The binder covers a surface of human AP-5 complex subunit sigma-1 built around an exposed strand edge, with a basic helix on one side and a helical patch of nonpolar and acidic residues on the other.

Target: MVHAFLIHTLRAPNTEDTGLCRVLYSCVFGAEKSPDDPRPHGAERDRLLRKEQILAVARQVESMCRLQQQASGRPPMDLQPQSSDEQVPLHEAPRGAFRLAAENPFQEPRTVVWLGVLSLGFALVLDAHENLLLAEGTLRLLTRLLLDHLRLLAPSTSLLLRADRIEGILTRFLPHGQLLFLNDQFVQGLEKEFSAAWPR

Starting minibinder, 65 residues: GRLIDYFNITFQSATRYRSFLVPAETGPDVEEAIAAVAEEFRESLRRYTGDEPEPFVYFTERRRQ

Backbone model:
């Protein structure tokens, strides 16, 4: 099961200011009550704990992404004017997976799969026993759909105003946090249906 | 430099937690704008589920970053 999904900022590699990592969107599946804190307390403390845990994941993804790009020896990407029609080559995007030990930051061990696209990071937080290859494929699919349908790389995009598109994608491709085995024909059919219901 | 103010807007139901980061504009209309956006989110859930969504509450928290 997927525990969480998040979209966050990435700093430009190598030469930029140490700007803050910001979590633009996150969701936690099936979590009315967090098992990470057994003490009785109000909903506010639970919300703050979840935000801190999610931010810790985003910061670690940013660190892993920077290390991968430095080790690759590739030159830093120049910032280019954004085009709404520009396709992003996800096959070349930095990506990886790492494990989180118990209590750091979640009570239970988790696995994170991540994908970086220009200024944005995308990650799934998984139960430790989940199928890693399936999760990586699902993350790549979600990232492509979100980039195609939400214009996330354009300036001044507010994800809250796009909440309906986010929910439409997650409901179809990650229902209730469950990873699906989807063949290419089924994916293409769902994407055509989604595009028709939500024209550009 | 000055820190930028943000809101975290959290929607919480029995089965799902959702959180958005929104840049804050200083002004008297912020609470009204957030309430309008929360109602748009409820309509979005109806549209994509086809049913009345689970009851949810929302919370806003101002943050400096």
């Amino acid at each position: 099961m997927v525990h969480a999904f998040l979209i966050h900022t990435l700093r430009a590699p190598n030469t930029e200011d140490t700007g803050l990592c910001r979590v633009l969107y996150s969701c936690v599946f099936g979590a009315e009550k967090s098992p990470d804190d057994p003490r009785p307390h109000g909903a506010e403390r639970d919300r703050l704990l979840r935000k801190e845990q999610i931010l810790a994941v985003a910061r670690q993804v940013e660190s892993m992404c920077r290390l991968q790009q430095q080790a690759s020896g590739r030159p830093p990407m120049d910032l280019q004017p954004q085009s709404s029609d520009e396709q992003v080559p996800l096959h070349e995007a930095p990506r990886g997976a790492f494990r989180l030990a118990a209590e750091n930051p979640f009570q239970e061990p988790r696995t994170v799969v991540w994908l970086g696209v220009l200024s944005l990071g995308f990650a799934l937080v998984l139960d430790a026993h989940e199928n890693l290859l399936l999760a990586e494929g699902t993350l790549r699919l979600l990232t492509r759909l979100l980039l195609d349908h939400l214009r996330l790389l354009a300036p001044s995009t507010s994800l809250l105003l796009r909440a309906d598109r986010i929910e439409g994608i997650l409901t179809r491709f990650l229902p209730h946090g469950q990873l699906l085995f989807l063949n290419d024909q089924f994916v293409q059919g769902l994407e055509k249906e989604f595009s028709a219901a939500w024209p550009r | 430099g000055r820190l930028i103010d943000y809101f975290n807007i959290t929607f919480q139901s029995a089965t799902r937690y959702r959180s958005f980061l929104v840049p804050a504009e200083t002004g008297p209309d912020v609470e009204e704008a957030i309430a309008a956006v929360a109602e748009e989110f409820r309509e979005s859930l109806r549209r994509y589920t086809g049913d009345e969504p689970e009851p949810f509450v929302y919370f806003t928290e101002r943050r400096r970053q």

All structures and outcomes here are computed predictions, not measurements. Each step makes substitutions in the reference, the best binder so far.

## Step 1

Problem: Binder Thr15 bonds to target Gly30, Arg16 pairs with target Glu167, and Tyr48 rests against target Asp164. Would T15S+R16Q+Y48E give a better binder?

Solution: No, a far worse one is predicted. No reliable pose emerges, and the blame cannot be apportioned.

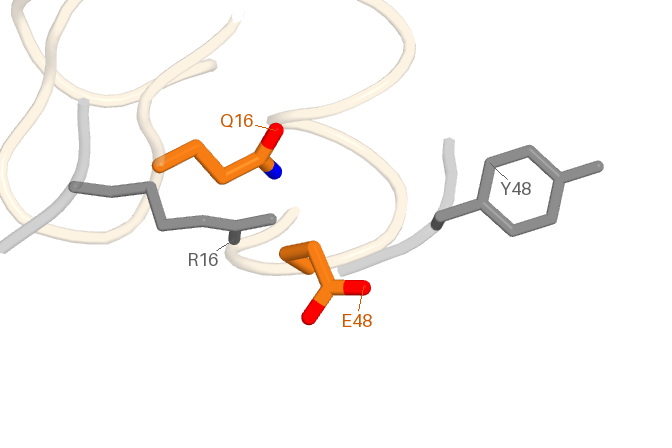
Y48E and R16Q, old binder overlaid on the new pose; throughout, old side chains are gray, new ones orange and target residues, when drawn, blue. Dashes in these pictures mark polar contacts in a single prediction; a bond that most other predictions lack is treated as absent in the text.

## Step 2

Problem: Binder Tyr6 hydrogen-bonds to target Arg22, and Gln65 touches target Leu20. Is Y6E+Q65F likely to harm binding?

Solution: No, it is predicted neutral, so the reference stays. Glu6 forms a salt bridge with Arg22, perhaps an even trade, while Phe65 only grazes Leu20.

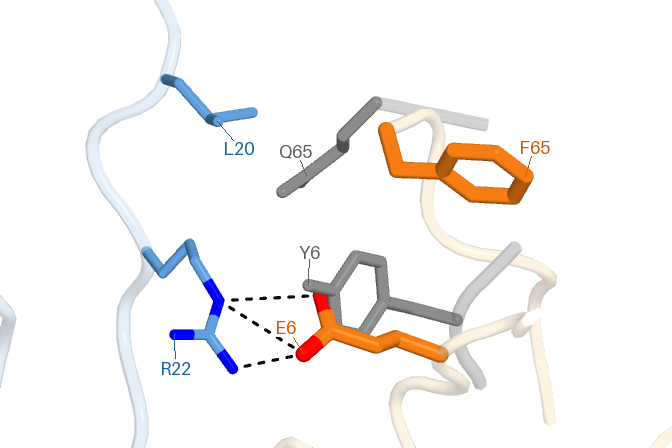
Y6E+Q65F beside target Leu20 and Arg22.

## Step 3

Problem: In the binder's loops, Ala14 grazes target Ala31 and Glu32, and Gln65 meets target Leu20. Would A14N+Q65W hurt binding?

Solution: Yes, it is predicted to hurt badly. The placement becomes uncertain, which these light contacts do not explain.

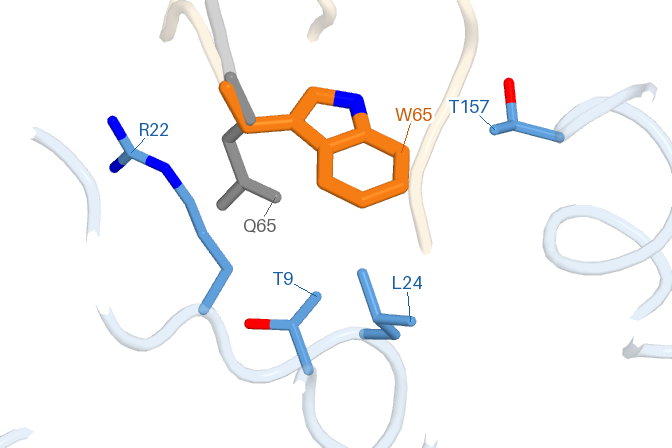
Q65W overlaid on the new pose, near target Arg22 and Leu24.

## Step 4

Problem: Binder Tyr6 contacts target Arg22, while Tyr17 lies against target Val28, Arg47 and Arg50. After Y6L+Y17S, does binding go down?

Solution: Yes, predicted binding falls sharply, without a dependable pose. Serine may be too short to reach the basic helix.

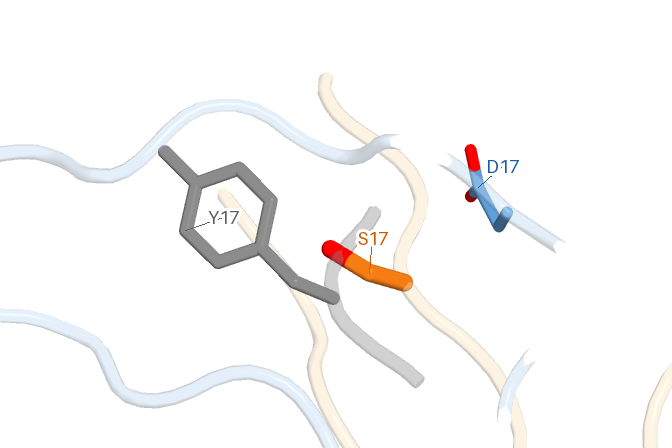
Y17S overlaid on the new pose, near target Asp17.

## Step 5

Problem: On the binder's first strand, Thr10 touches target Arg47 and Gln12 brushes it. Would T10V+Q12E give a better binder?

Solution: No, an equivalent one is predicted, and the reference stays. Val10 keeps the contact and Glu12 pairs with target Arg47 and Arg50, possibly offset by packing lost elsewhere.

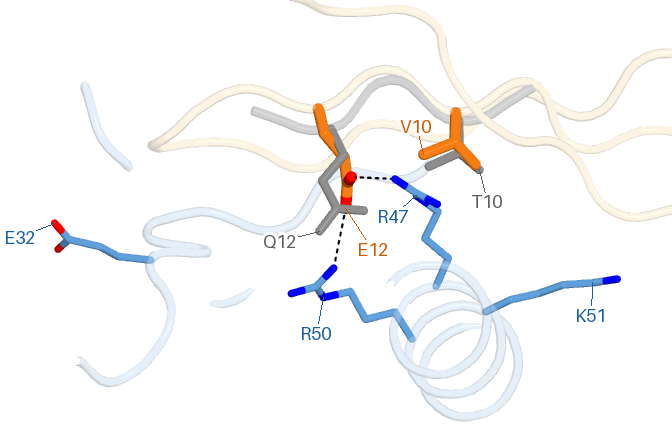
T10V+Q12E among target Glu32, Arg47, Arg50 and Lys51.

## Step 6

Problem: Binder Ser19 and Leu21 make backbone hydrogen bonds with target Ser26 and Leu24, respectively. Is S19W+L21I likely to be harmful?

Solution: Yes, severe harm is predicted. The binder finds no convincing position, suggesting disrupted strand pairing.

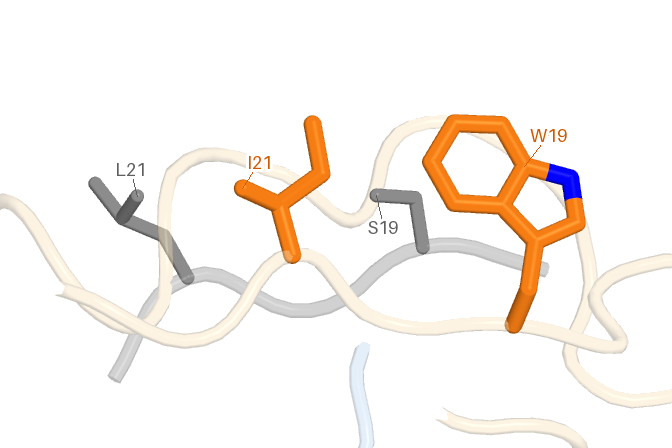
S19W+L21I overlaid on the new pose, with no target residue nearby.

## Step 7

Problem: Binder Ala14 skims target Glu32, and Phe41, on the binder's helix, sits against target Ala163. Would A14H+F41K hurt binding?

Solution: Yes, a large loss is predicted. With no trustworthy pose, either substitution could be responsible.

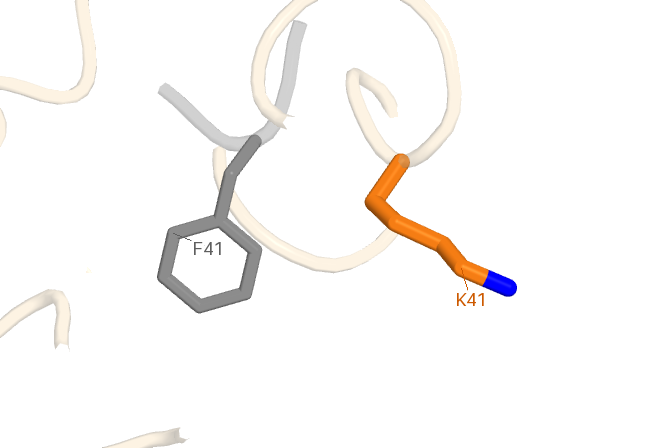
F41K overlaid on the new pose, with no target residue nearby.

## Step 8

Problem: Binder Ser19 pairs through its backbone with target Ser26. After S19W alone, does binding drop?

Solution: Yes, predicted binding drops steeply. This substitution suffices to unsettle the pose, probably because the paired strands leave no room for tryptophan.

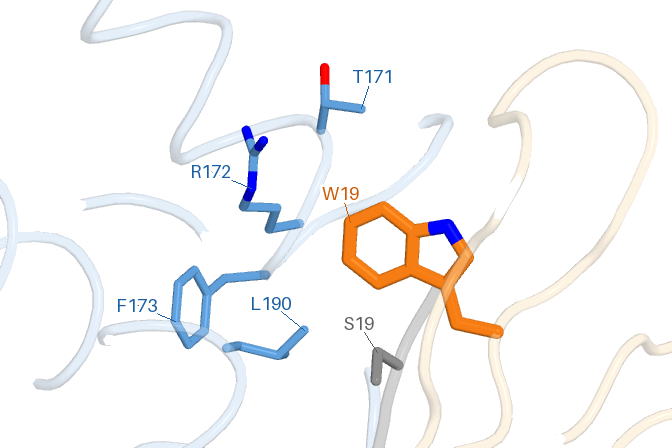
S19W overlaid on the new pose, near target Thr171, Arg172 and Phe173.

## Step 9

Problem: Binder Tyr6 bonds to target Arg22, while Arg16 contacts target Cys27, Phe29 and Glu167. Would Y6L+R16Q give a better binder?

Solution: Yes, a far better one is predicted, and it becomes the reference. Leu6 leans on Arg22, Gln16 has no steady partner, and binder Gln12 gains hydrogen bonds to target Ala43 and Arg50. The binder may seat better, though neither substitution is isolated. Their success points suspicion at their companions in steps 1 and 4.

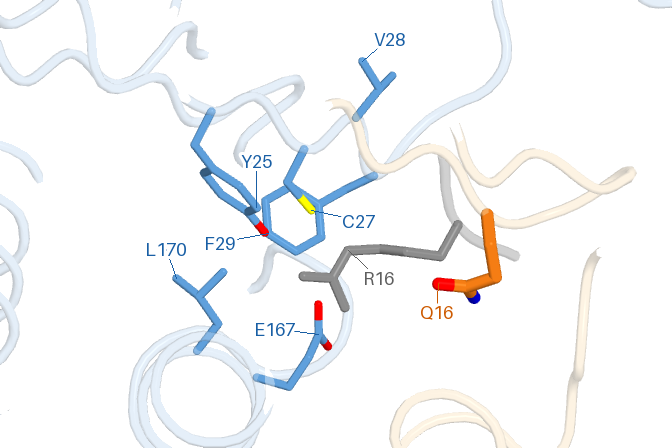
R16Q near target Cys27, Phe29 and Glu167.

## Step 10

Problem: Binder Gln12 now contacts target Ala43, Arg47 and Arg50, while Ser44 grazes target Asp164. Is Q12E+S44I likely to be harmful?

Solution: Yes, the predicted harm is large. No reliable pose remains; perhaps this reference depends on Gln12's hydrogen bonds or cannot accommodate isoleucine.

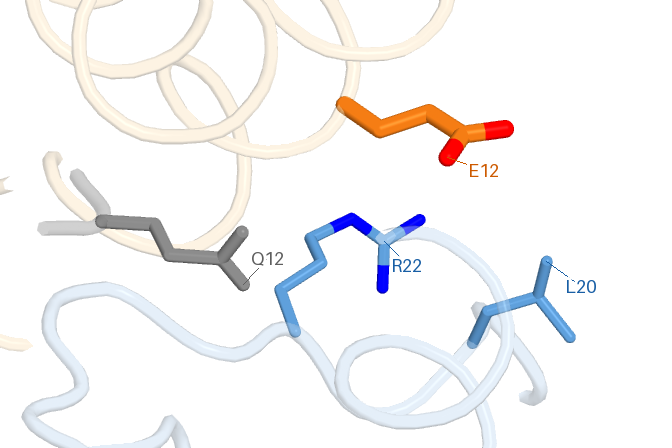
Q12E overlaid on the new pose, near target Leu20 and Arg22.

## Step 11

Problem: Binder Phe41 covers target Leu160, Ala163 and Glu167. Would F41I hurt binding?

Solution: No, it is predicted to help, and joins the reference. Ile41 touches Ala163, as binder Ser44 now does, and binder Arg18 bonds to target Tyr25. A less bulky side chain may let the helix settle.

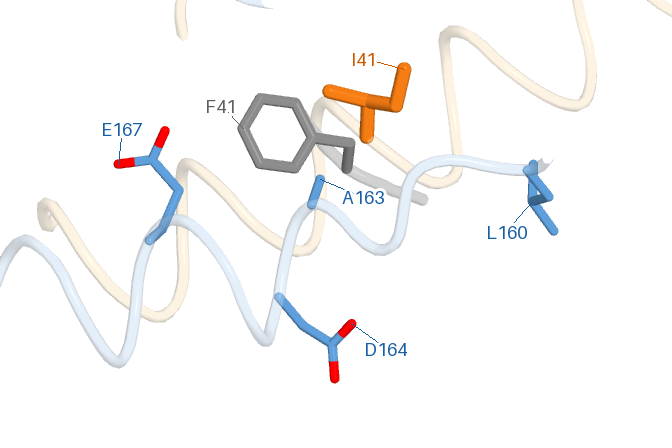
F41I facing target Leu160, Ala163 and Glu167.

## Step 12

Problem: Binder Tyr17 touches target Val28 and Arg50, and Tyr48 touches target Asp164, Glu167 and Gly168. After Y17E+Y48Q, does binding go down?

Solution: Yes, predicted binding declines. Glu17 forms a salt bridge with Arg50, but Gln48 reaches target Thr171 and Arg172 and the pose shifts. Lost packing against target Arg47 may contribute.

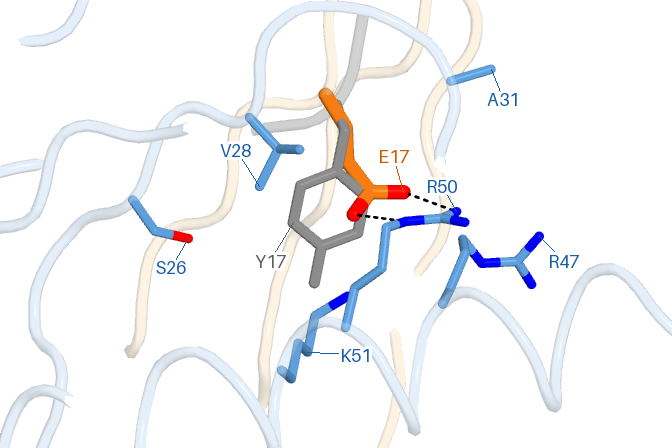
Y17E beside target Val28, Arg47 and Arg50.

## Step 13

Problem: Those binder tyrosines still touch target Arg50 and Asp164, while binder Glu54 has no steady partner. Would Y17E+Y48H+E54R give a better binder?

Solution: Yes, a better one is predicted, and all three enter the reference. Glu17 again pairs with Arg50, while His48 stays against target Asp164 and Glu167. Histidine may suit this acidic patch better than glutamine, though Arg54 could matter despite lacking steady contacts.

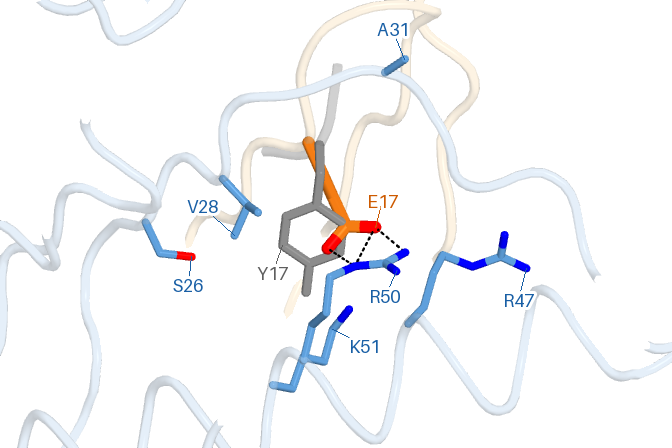
Y17E with target Val28, Arg50 and Lys51.

## Step 14

Problem: Binder Thr10 bonds to target Lys51, Ile41 touches target Leu160 and Ala163, and Glu61 pairs with target Arg22. Is T10S+I41K+E61D likely to be harmful?

Solution: No, it is predicted neutral, leaving the reference unchanged. Both polar interactions survive, and Lys41 touches Leu160, presumably through its hydrocarbon stem. Lysine is thus tolerated here, despite step 7.

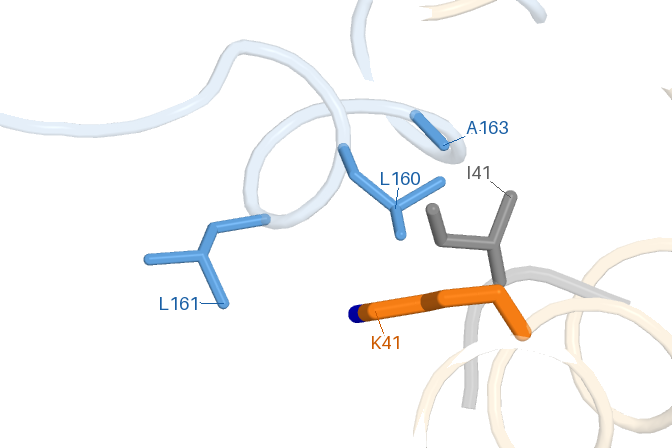
I41K near target Leu160, Leu161 and Ala163.

## Step 15

Problem: Binder Gln12 now bonds to target Arg47, and Ser44 to the backbone of target Asp164. Would Q12E+S44I hurt this reference?

Solution: No real effect is predicted, and the pair is not kept. Glu12 pairs with target Arg47 and Arg50 but approaches negatively charged target Glu32; Ile44 trades a hydrogen bond for packing. Gains and costs may cancel. Compare step 10: the surrounding sequence matters.

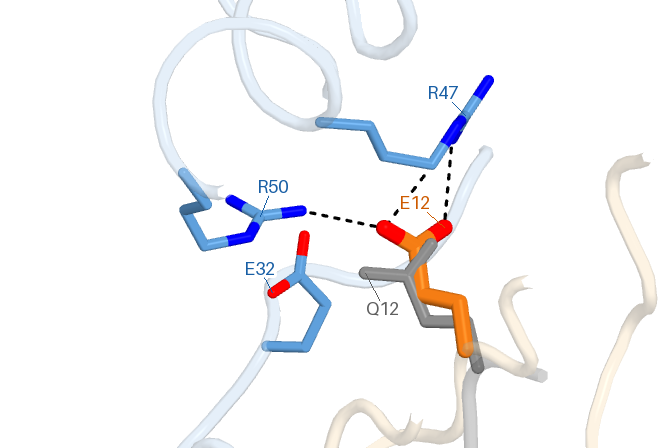
Q12E among target Glu32, Arg47 and Arg50.

## Step 16

Problem: On the binder's second strand, Glu17 pairs with target Arg50, Phe20 touches target Tyr25 and Ala163, and Leu21 touches target Arg22 and Leu24. After E17I+F20L+L21W, does binding fall?

Solution: Yes, predicted binding plunges, with no credible pose. Removing a salt bridge while reshaping the strand's packing probably asks too much.

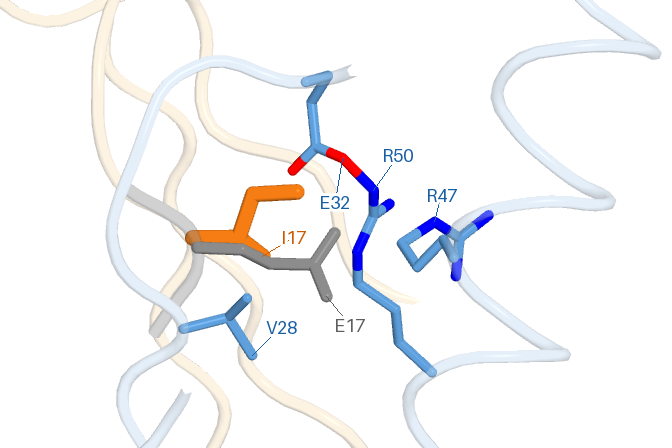
E17I overlaid on the new pose, near target Val28 and Arg50.

## Step 17

Problem: Binder Thr49 has no steady partner, while Tyr58 hydrogen-bonds to target Glu44 and Arg47 and lies against target Leu48 and Lys51. Would T49K+Y58N give a better binder?

Solution: No, a worse one is predicted. Lys49 stays unengaged and Asn58 merely brushes Lys51, so losing tyrosine's reach is the likelier cause.

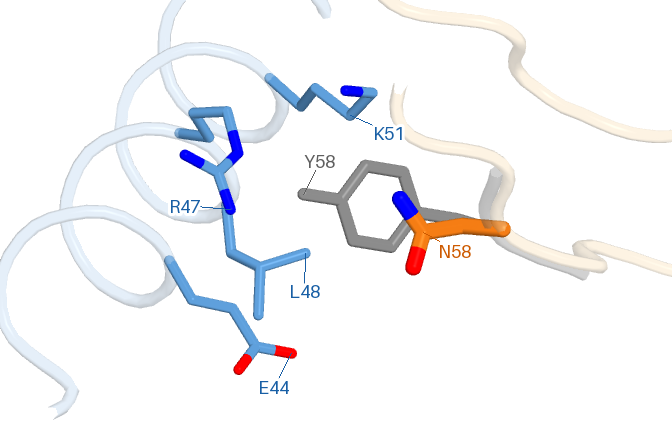
Y58N facing target Glu44, Arg47, Leu48 and Lys51.

## Step 18

Problem: Binder Gln16 touches target Phe29; binder Thr49 and Arg54 lack steady contacts. Is Q16R+T49A+R54Y likely to be harmful?

Solution: Yes, harm is predicted. Arg16 regains its salt bridge with target Glu167, but binder His48 loses contact there. Alongside step 9, this suggests arginine fits less well, without isolating it.

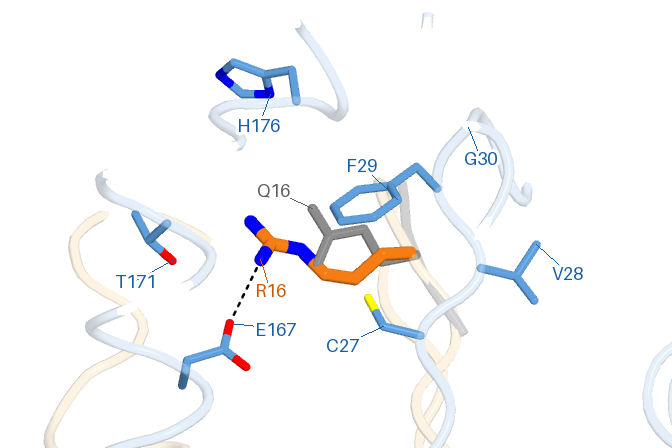
Q16R near target Cys27, Phe29 and Glu167.

## Step 19

Problem: Binder Thr15 bonds to target Gly30, Leu21 touches target Arg22 and Leu24, and His48 meets target Asp164 and Glu167. Would T15D+L21V+H48Y hurt binding?

Solution: Yes, it is predicted to hurt. Asp15 adds a bond to target His176 and Tyr48 reaches target Gly168, but Val21 loses Arg22. That loss may contribute, as may binder Arg63 approaching target arginines.

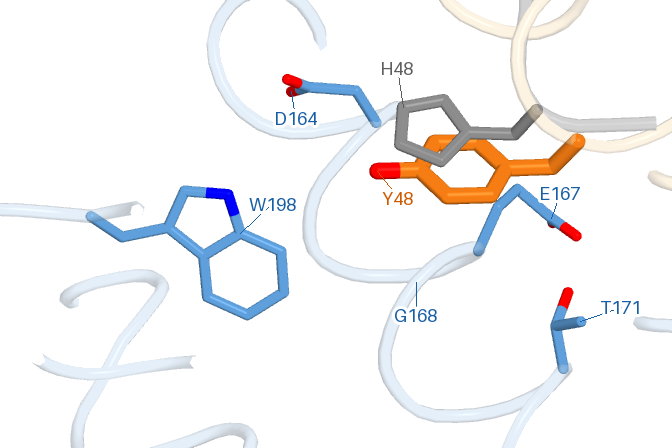
H48Y beside target Asp164, Glu167 and Gly168.

## The resulting design

The best design is the reference from step 13. It carries Y6L+R16Q+Y17E+F41I+Y48H+E54R and is predicted to bind far better than the start.

Final sequence: GRLIDLFNITFQSATQERSFLVPAETGPDVEEAIAAVAEEIRESLRRHTGDEPRPFVYFTERRRQ

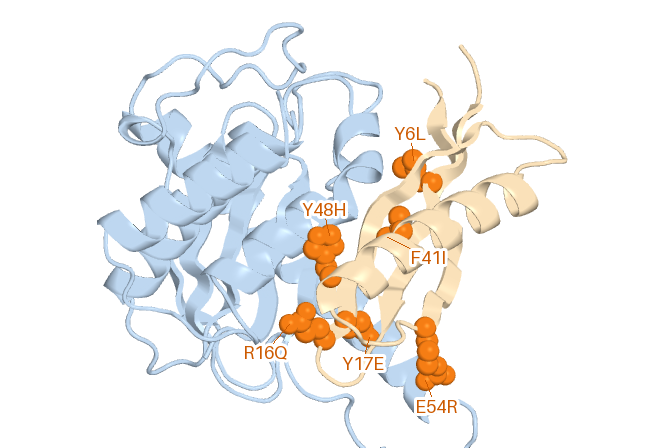
The final complex, target pale blue and binder pale orange, with side chains that differ from the start as orange spheres.

The predictions favor a binder whose backbone, at positions 15, 17, 19 and 21, pairs with the target from Leu24 to Gly30. Along that stretch they favor glutamine at 16, glutamate at 17 facing target Arg50, a small serine at 19, and hydrophobic Phe20 and Leu21, although most of these were varied only in combination.

On the flanks, they favor binder Leu6 against target Arg22, Tyr58 spanning the basic helix, isoleucine over phenylalanine at 41, and His48 beside the acidic patch. They disfavor bulk at 19, shortening Tyr58, and the combinations that enlarge Ala14 or put serine or isoleucine at 17. An added salt bridge does not reliably improve predicted binding, so weigh each against the contacts it displaces.